The target is a MazG-like nucleotide pyrophosphohydrolase from Tectiviridae.

Target sequence: MRFWAVWDALREHQGDDPAPRLMKIGEEFGEVVQAFIGFKGWNKRKGFNKSAQDVADELCDVIITAHVALHDWVDDPDAYFANHLAKIQKRVKEKGS

Starting minibinder: HPLEGLPPSEVARRLLLARLIRDAQRANRALLIAFRRLVVAADRAPDNDDPPLQRAVDEFLERHSDVKRANRAAARVGGPDMDGLASDDD

Folding the sequences together gives this model.
Amino acid sequence: MRFWAVWDALREHQGDDPAPRLMKIGEEFGEVVQAFIGFKGWNKRKGFNKSAQDVADELCDVIITAHVALHDWVDDPDAYFANHLAKIQKRVKEKGS
Amino acid sequence: HPLEGLPPSEVARRLLLARLIRDAQRANRALLIAFRRLVVAADRAPDNDDPPLQRAVDEFLERHSDVKRANRAAARVGGPDMDGLASDDD
């Protein structure tokens, strides 16, 4: 299923307001941190209960969720993202950051 | 205008949704603050048993529960969420 189809289904039920789709990104960020806590063993009650793959899976969910949300703002999210990434890569190389 | 011509029950639903979305926005802000504090606490901790680190972990988990609760409240009014693309509920 393509990202635009996911967005269209969500928009049909949630409405045209982009805010619910933006708020989901925050929720997914929380899932990344929960996985990271378990990877580091920072919660002594649960210990080392997450793997690197768990963190990677949550990061993928952040990326997917953000890409779906991007459909509220631009006509061609794939092209917009690719162009933006190229700009960032050029900026990083020029500044040595 | 977005509310013009809508039945009173739909106007009420739209206004409730707007309030619930603002509540979720505040919860997301608190989550980011809790994460920043967690990173600082982890940097300062001599080991994972450190009480300030455990308090920062607990605070973050509570703020994330708040975000999930707020998002679910808004979803109940506005429609289904993206559980298939989002992580599990646990």

Every structure and outcome we discuss is a computed prediction, and none of it rests on measurement.

## Round 1: L53A/N71A

We begin with L53A/N71A, both in the binder's second helix, and the calculation disfavors the pair. In the starting design, L53 rests against target W42 and N71 hydrogen-bonds to target E27. With both cut back to alanine, the binder can no longer be placed reliably. Either loss could be responsible, and the starting design remains the current lead.

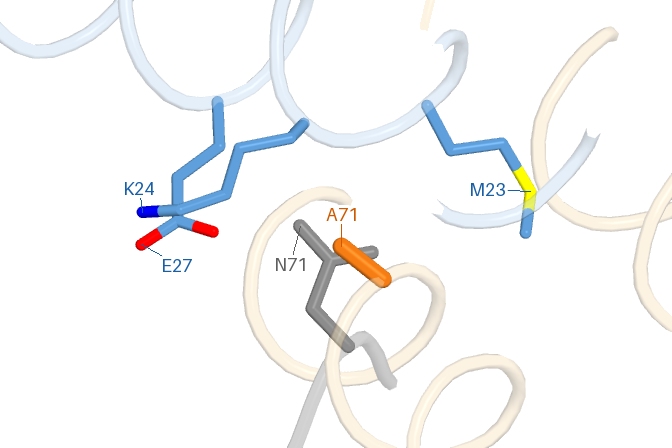
N71A near target M23, K24 and E27, with the old side chain in gray, the new one in orange and target residues in blue. Here and below, any dashes link polar atoms that lie close in one sampled model; a bond that most other predictions lack is treated as absent in the text.

## Round 2: A24S

To A24S, in the first helix, the calculation is indifferent. Alanine lies against target M23, and serine does the same. The added hydroxyl gains no partner on the target, so we keep the alanine.

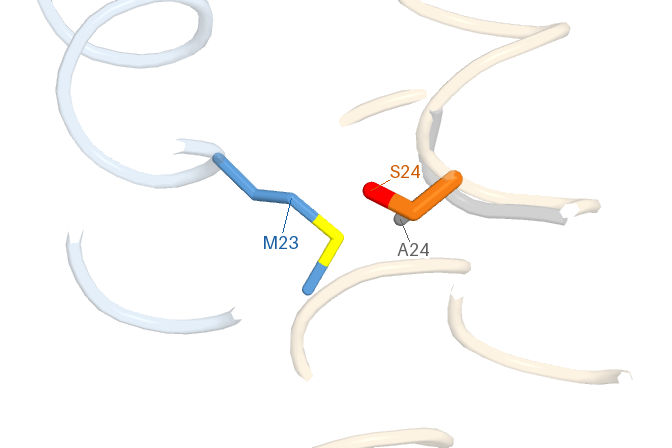
A24S beside target M23.

## Round 3: Q25R/D49Y

Q25R/D49Y is neither favored nor disfavored. On the first helix, arginine simply inherits glutamine's contact with target M23. In the loop between the helices, tyrosine leans on target K44, which aspartate only grazed, and binder N48 picks up contact with target G41. That extra packing brings no evident benefit, and neither substitution is kept.

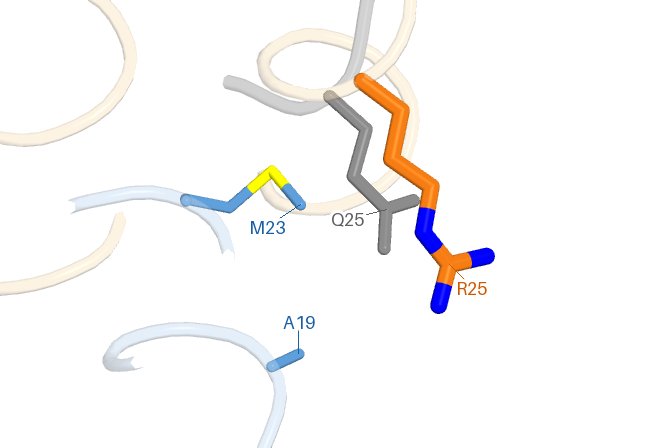
Q25R with target A19 and M23.

## Round 4: L53V/P80S

Next is L53V/P80S, which comes out about level with the current lead. The shorter valine hardly reaches target W42, and serine, in the binder's C-terminal tail, loses proline's contact with target H13. Meanwhile, binder F35 gains contact with target F36, and binder N48 with target G41. The weakened contacts may be dispensable, or the gains may offset them. We leave the pair behind.

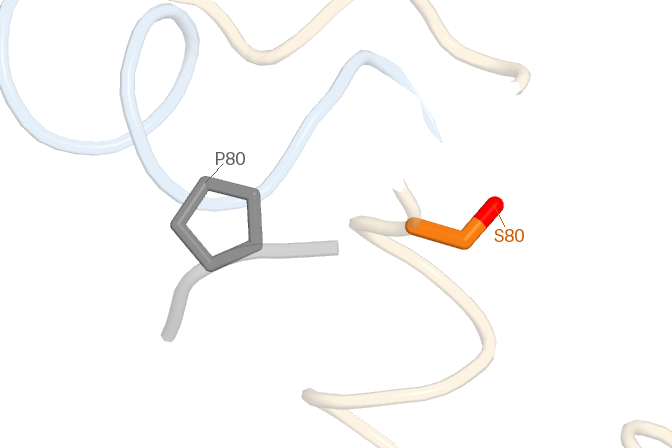
P80S, with the old binder laid onto the new pose and no target residue near enough to draw.

## Round 5: A42F/S87R

The calculation shows no real preference for A42F/S87R, so the lead stands. Phenylalanine on the first helix meets target W42, as alanine did, while arginine in the tail gives up serine's faint touch on target E31. Other contacts are traded: binder L53 leaves target W42, for example, while binder V57 reaches target I37. There seems to be room for a ring at position 42, but little reward.

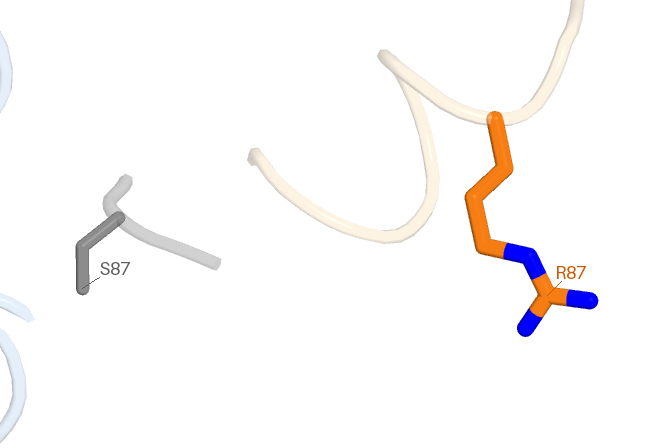
S87R, with the old binder overlaid on the new pose and no target residue within drawing range.

## Round 6: H64K

H64K, in the second helix, makes little difference to the calculation. Like histidine, lysine lies across target G30, E31 and Q34 and hydrogen-bonds to Q34. It forms a salt bridge with target E31 but loses the hydrogen bond to the backbone of target E27. That looks like an even exchange, and histidine stays.

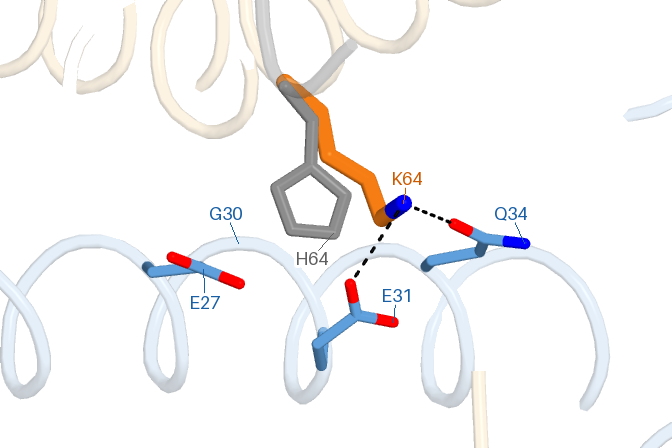
H64K among target E27, G30, E31 and Q34.

## Round 7: N28Q/G84R

N28Q/G84R is favored by the calculation and becomes the current lead. On the first helix, asparagine only skimmed target M23, G26 and E27, whereas glutamine settles onto G26. Glycine leaves the surface of a helix exposed, and an extra methylene plausibly helps the side chain reach it. R84, in the tail, finds no lasting partner, just like the glycine it replaces.

Binder H64 also rearranges, hydrogen-bonding to target E31 in place of Q34 and the E27 backbone. The contacts point toward Q28, but this round cannot separate the two substitutions.

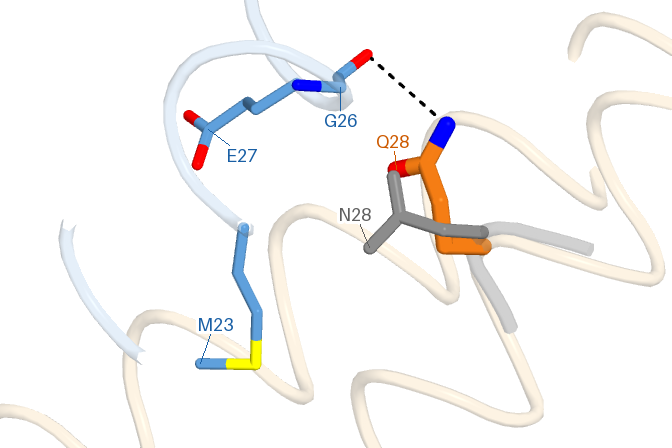
N28Q facing target M23, G26 and E27.

## Round 8: N48L/P80A

On that new lead we try N48L/P80A, and it is disfavored. N48, in the connecting loop, hydrogen-bonds to the backbone of target K40 and G41. Leucine keeps contact with target G41 and W42 and adds F48, but its side chain cannot make those bonds. In the tail, alanine leaves target H13 and just brushes Q14. Since P80 was replaced without penalty in round 4, the lost amide is the likelier cause. We keep neither substitution.

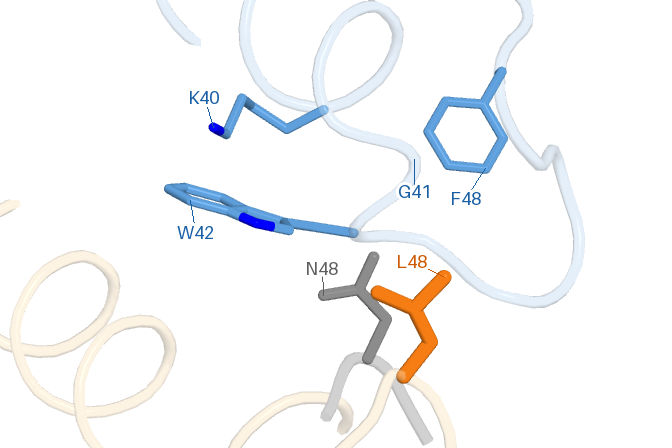
N48L with target K40, G41, W42 and F48.

## Round 9: V57L

V57L is strongly disfavored by the calculation. Valine on the second helix nestles against target W42 and N43, and with leucine there is no dependable pose at all. Both residues are hydrophobic, so shape is the probable issue: leucine branches farther from the backbone and may not fit the same space. The lead keeps its valine.

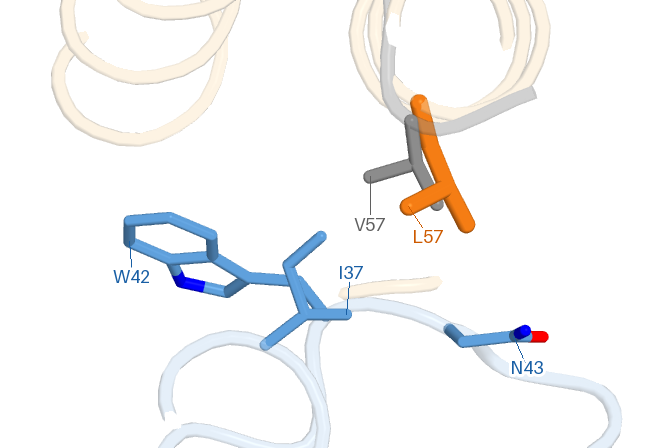
V57L next to target I37, W42 and N43.

## Round 10: F35M/Q54N

With F35M/Q54N, the calculation favors the current lead over the variant. Methionine on the first helix still touches target F29 and V33, though without phenylalanine's flat ring. On the second helix, asparagine stays against target K44 but loses glutamine's hydrogen bonds to the backbone of W42 and K44, presumably for lack of reach. A new salt bridge from binder D49 to target K44 does not rescue the pair. Either substitution may carry the cost, and both are dropped.

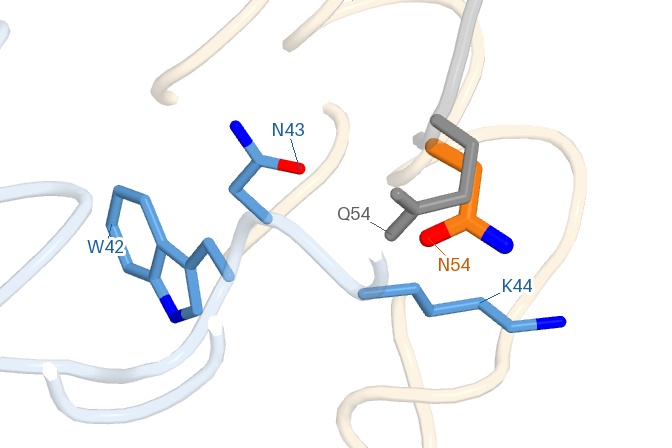
Q54N alongside target W42, N43 and K44.

## Round 11: F35Y

Now we take F35Y alone, which the calculation favors, giving us a new lead. Tyrosine covers the same target residues as phenylalanine, F29 and V33, preserving an aromatic face on this hydrophobic patch. The gain belongs to this substitution, but the contacts do not explain why a hydroxyl helps.

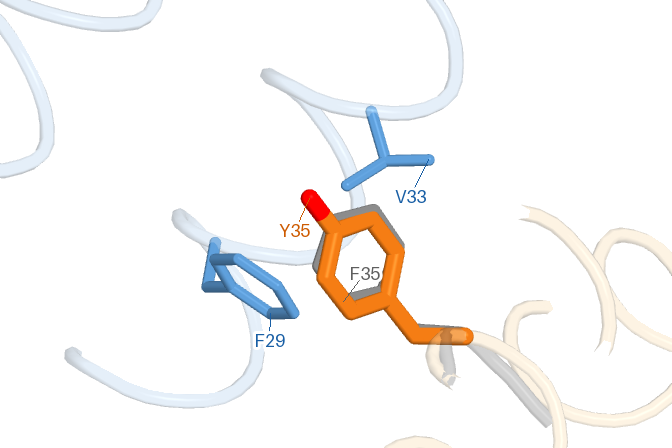
F35Y against target F29 and V33.

## Round 12: D58F/F60M

D58F/F60M, both in the second helix, is disfavored and set aside. Aspartate formed a salt bridge with target R45, while phenylalanine in its place holds on to nothing. Methionine at position 60 maintains the contact with target V33. Elsewhere, binder M82 gains target L10, but binder I21 and H64 slip off target A19 and E27, respectively. The broken charge pair is a natural suspect, although losing the ring at 60 could matter too.

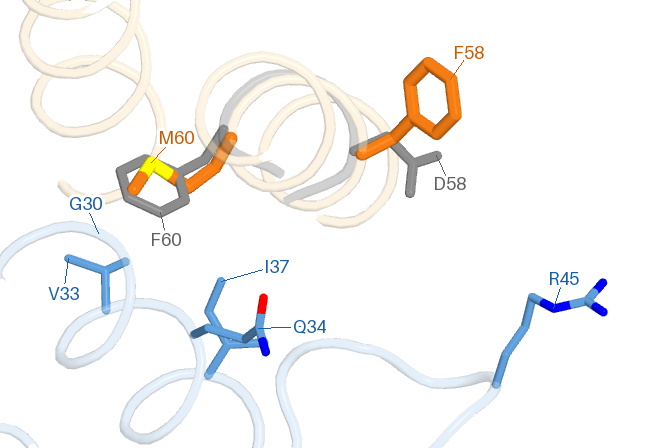
D58F/F60M with target G30, V33, Q34, I37 and R45.

## Round 13: F60L

When F60L is tried by itself, the calculation disfavors it. Leucine retains target V33 and even adds I37, so touching more residues does not guarantee a better design. Together with the previous round, this suggests that a broad, rigid ring suits this surface better than an aliphatic chain. Phenylalanine stays.

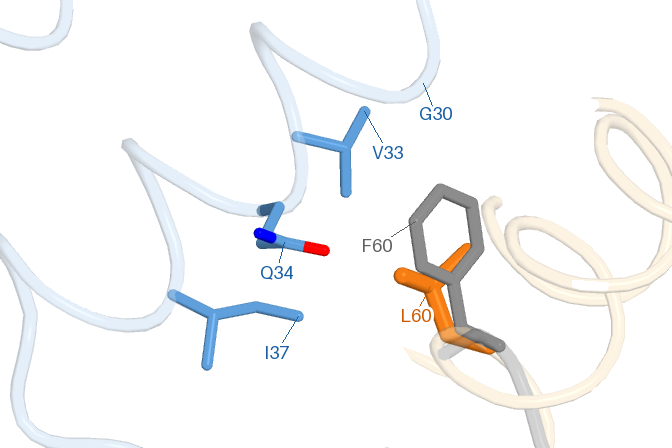
F60L near target G30, V33, Q34 and I37.

## Round 14: L38Y/V67I

L38Y/V67I is disfavored by a wide margin. In the current lead, L38 on the first helix fits against target I37 and W42, and V67 on the second touches target E27. With both enlarged, the prediction fails to settle on a trustworthy arrangement. Crowding near W42 would echo round 9, but we cannot rule out the isoleucine. The lead is unchanged.

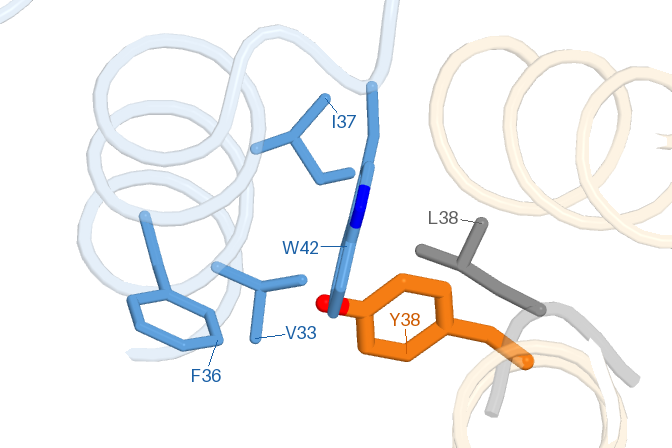
L38Y among target V33, F36, I37 and W42.

## Round 15: A12E/M82Y

For A12E/M82Y, the calculation comes down in favor, and both substitutions enter the lead. Position 12, on the first helix, has no stable contact with the target before or after. M82 in the tail had none in the previous lead either, but tyrosine hydrogen-bonds to target D17 and lies against P20, a good match for a ring tipped with a hydroxyl.

The pose shifts as well. Binder R84 gains a backbone hydrogen bond with target K24, binder L85 meets target M23 and K24, and binder I21 leaves target A19. Tyrosine may be anchoring the tail, though a contribution from E12 remains possible.

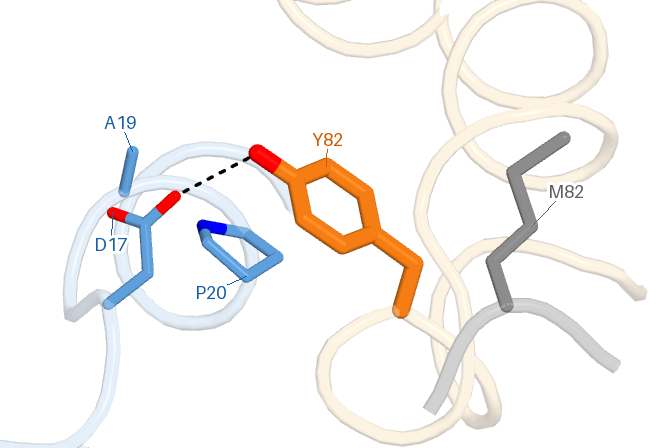
M82Y with target D17, A19 and P20, the old binder laid onto the new pose.

## Round 16: A42G

A42G is neutral in the calculation and is not adopted. Removing alanine's methyl group leaves only a glancing contact with target W42. Since phenylalanine was also tolerated here in round 5, this contact appears to be peripheral.

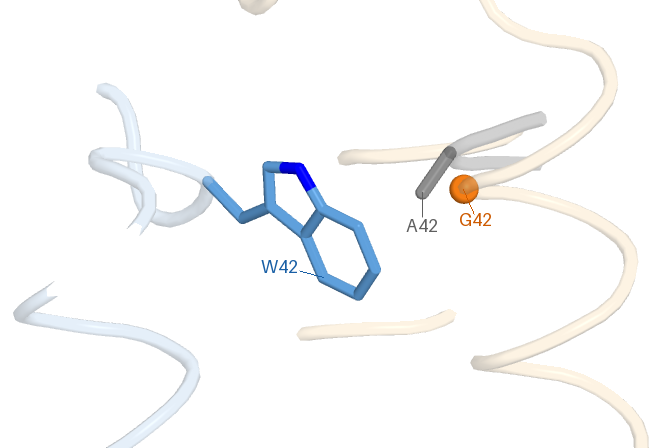
A42G beside target W42.

## Round 17: D49N

Given D49N, the calculation leans neither way. Aspartate and asparagine both sit at the fringe of target K44, so the negative charge at this loop position seems to contribute little. We retain aspartate.

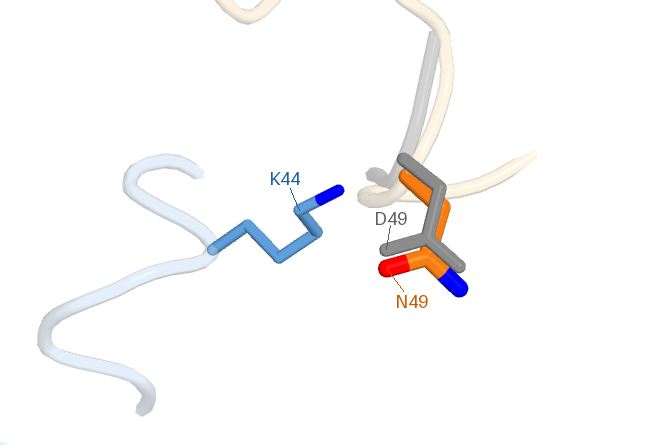
D49N near target K44.

## Round 18: D83G/D88S

D83G/D88S, in the tail, is disfavored by the calculation, and the lead holds. D83 had no persistent partner, D88 sat near the like charge of target E27, and neither replacement engages the target. Removing a repulsion might sound helpful, but the pose shifts. Binder R72 escapes the like charge of target K24 yet loses its salt bridge with target E27, and binder R84 loses its backbone hydrogen bond with K24. Perhaps one or both aspartates help shape the tail, or glycine makes it too flexible.

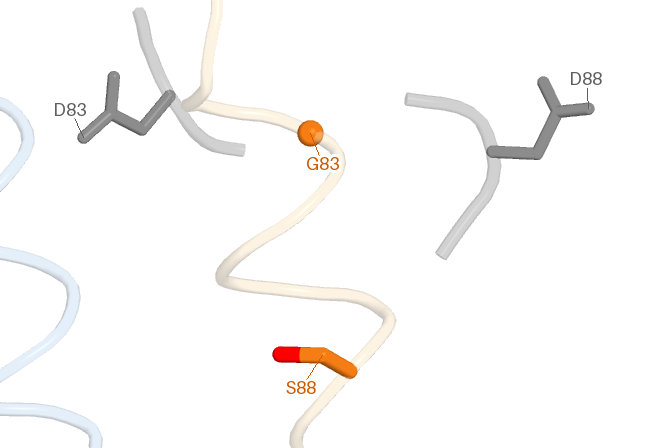
D83G/D88S, with the old binder superimposed on the new pose and no target residue close enough to show.

## What this target wants

The best design overall is the lead from round 15, carrying A12E/N28Q/F35Y/M82Y/G84R. The calculation strongly favors it over the start and predicts its interface with confidence.

Final sequence: HPLEGLPPSEVERRLLLARLIRDAQRAQRALLIAYRRLVVAADRAPDNDDPPLQRAVDEFLERHSDVKRANRAAARVGGPDYDRLASDDD

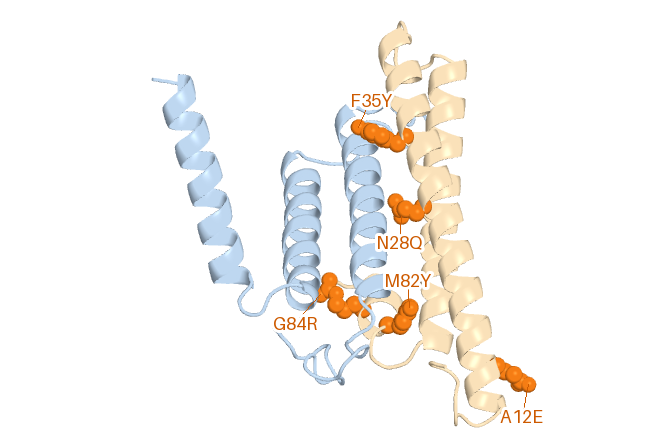
The whole final complex, with the target in pale blue, the binder in pale orange and side chains that differ from the start as orange spheres.

The predictions favor a closely fitted hydrophobic center. Binder L32, Y35 and F60 cover the patch formed by target F29, V33 and I37, with tyrosine preferred at 35 and phenylalanine at 60. Binder L38 and V57 meet target W42 and appear best left at their present size, while positions 42 and 53 are more forgiving.

Around that center, the favored designs keep polar side chains of suitable reach. The amides of binder N48 and Q54 bond to the target backbone between K40 and K44, and binder D58 pairs with target R45. Binder Q28 reaches target G26, while binder H64, K68, N71 and R72 offer hydrogen bonds or positive charge to target E27 and E31. In the tail, the preferred arrangement puts binder Y82 by target D17 and P20, with binder L85 on target M23 and K24.

The predictions argue against extra bulk at binder position 57 and against replacing the ring at 60 with an aliphatic chain. With less certainty, because these substitutions came in pairs, they also discourage enlarging 38 and 67, trimming 53 and 71 to alanine, giving up the polar bonds at 48, 54 and 58, and removing the aspartates at 83 and 88 merely because they look idle or repulsive.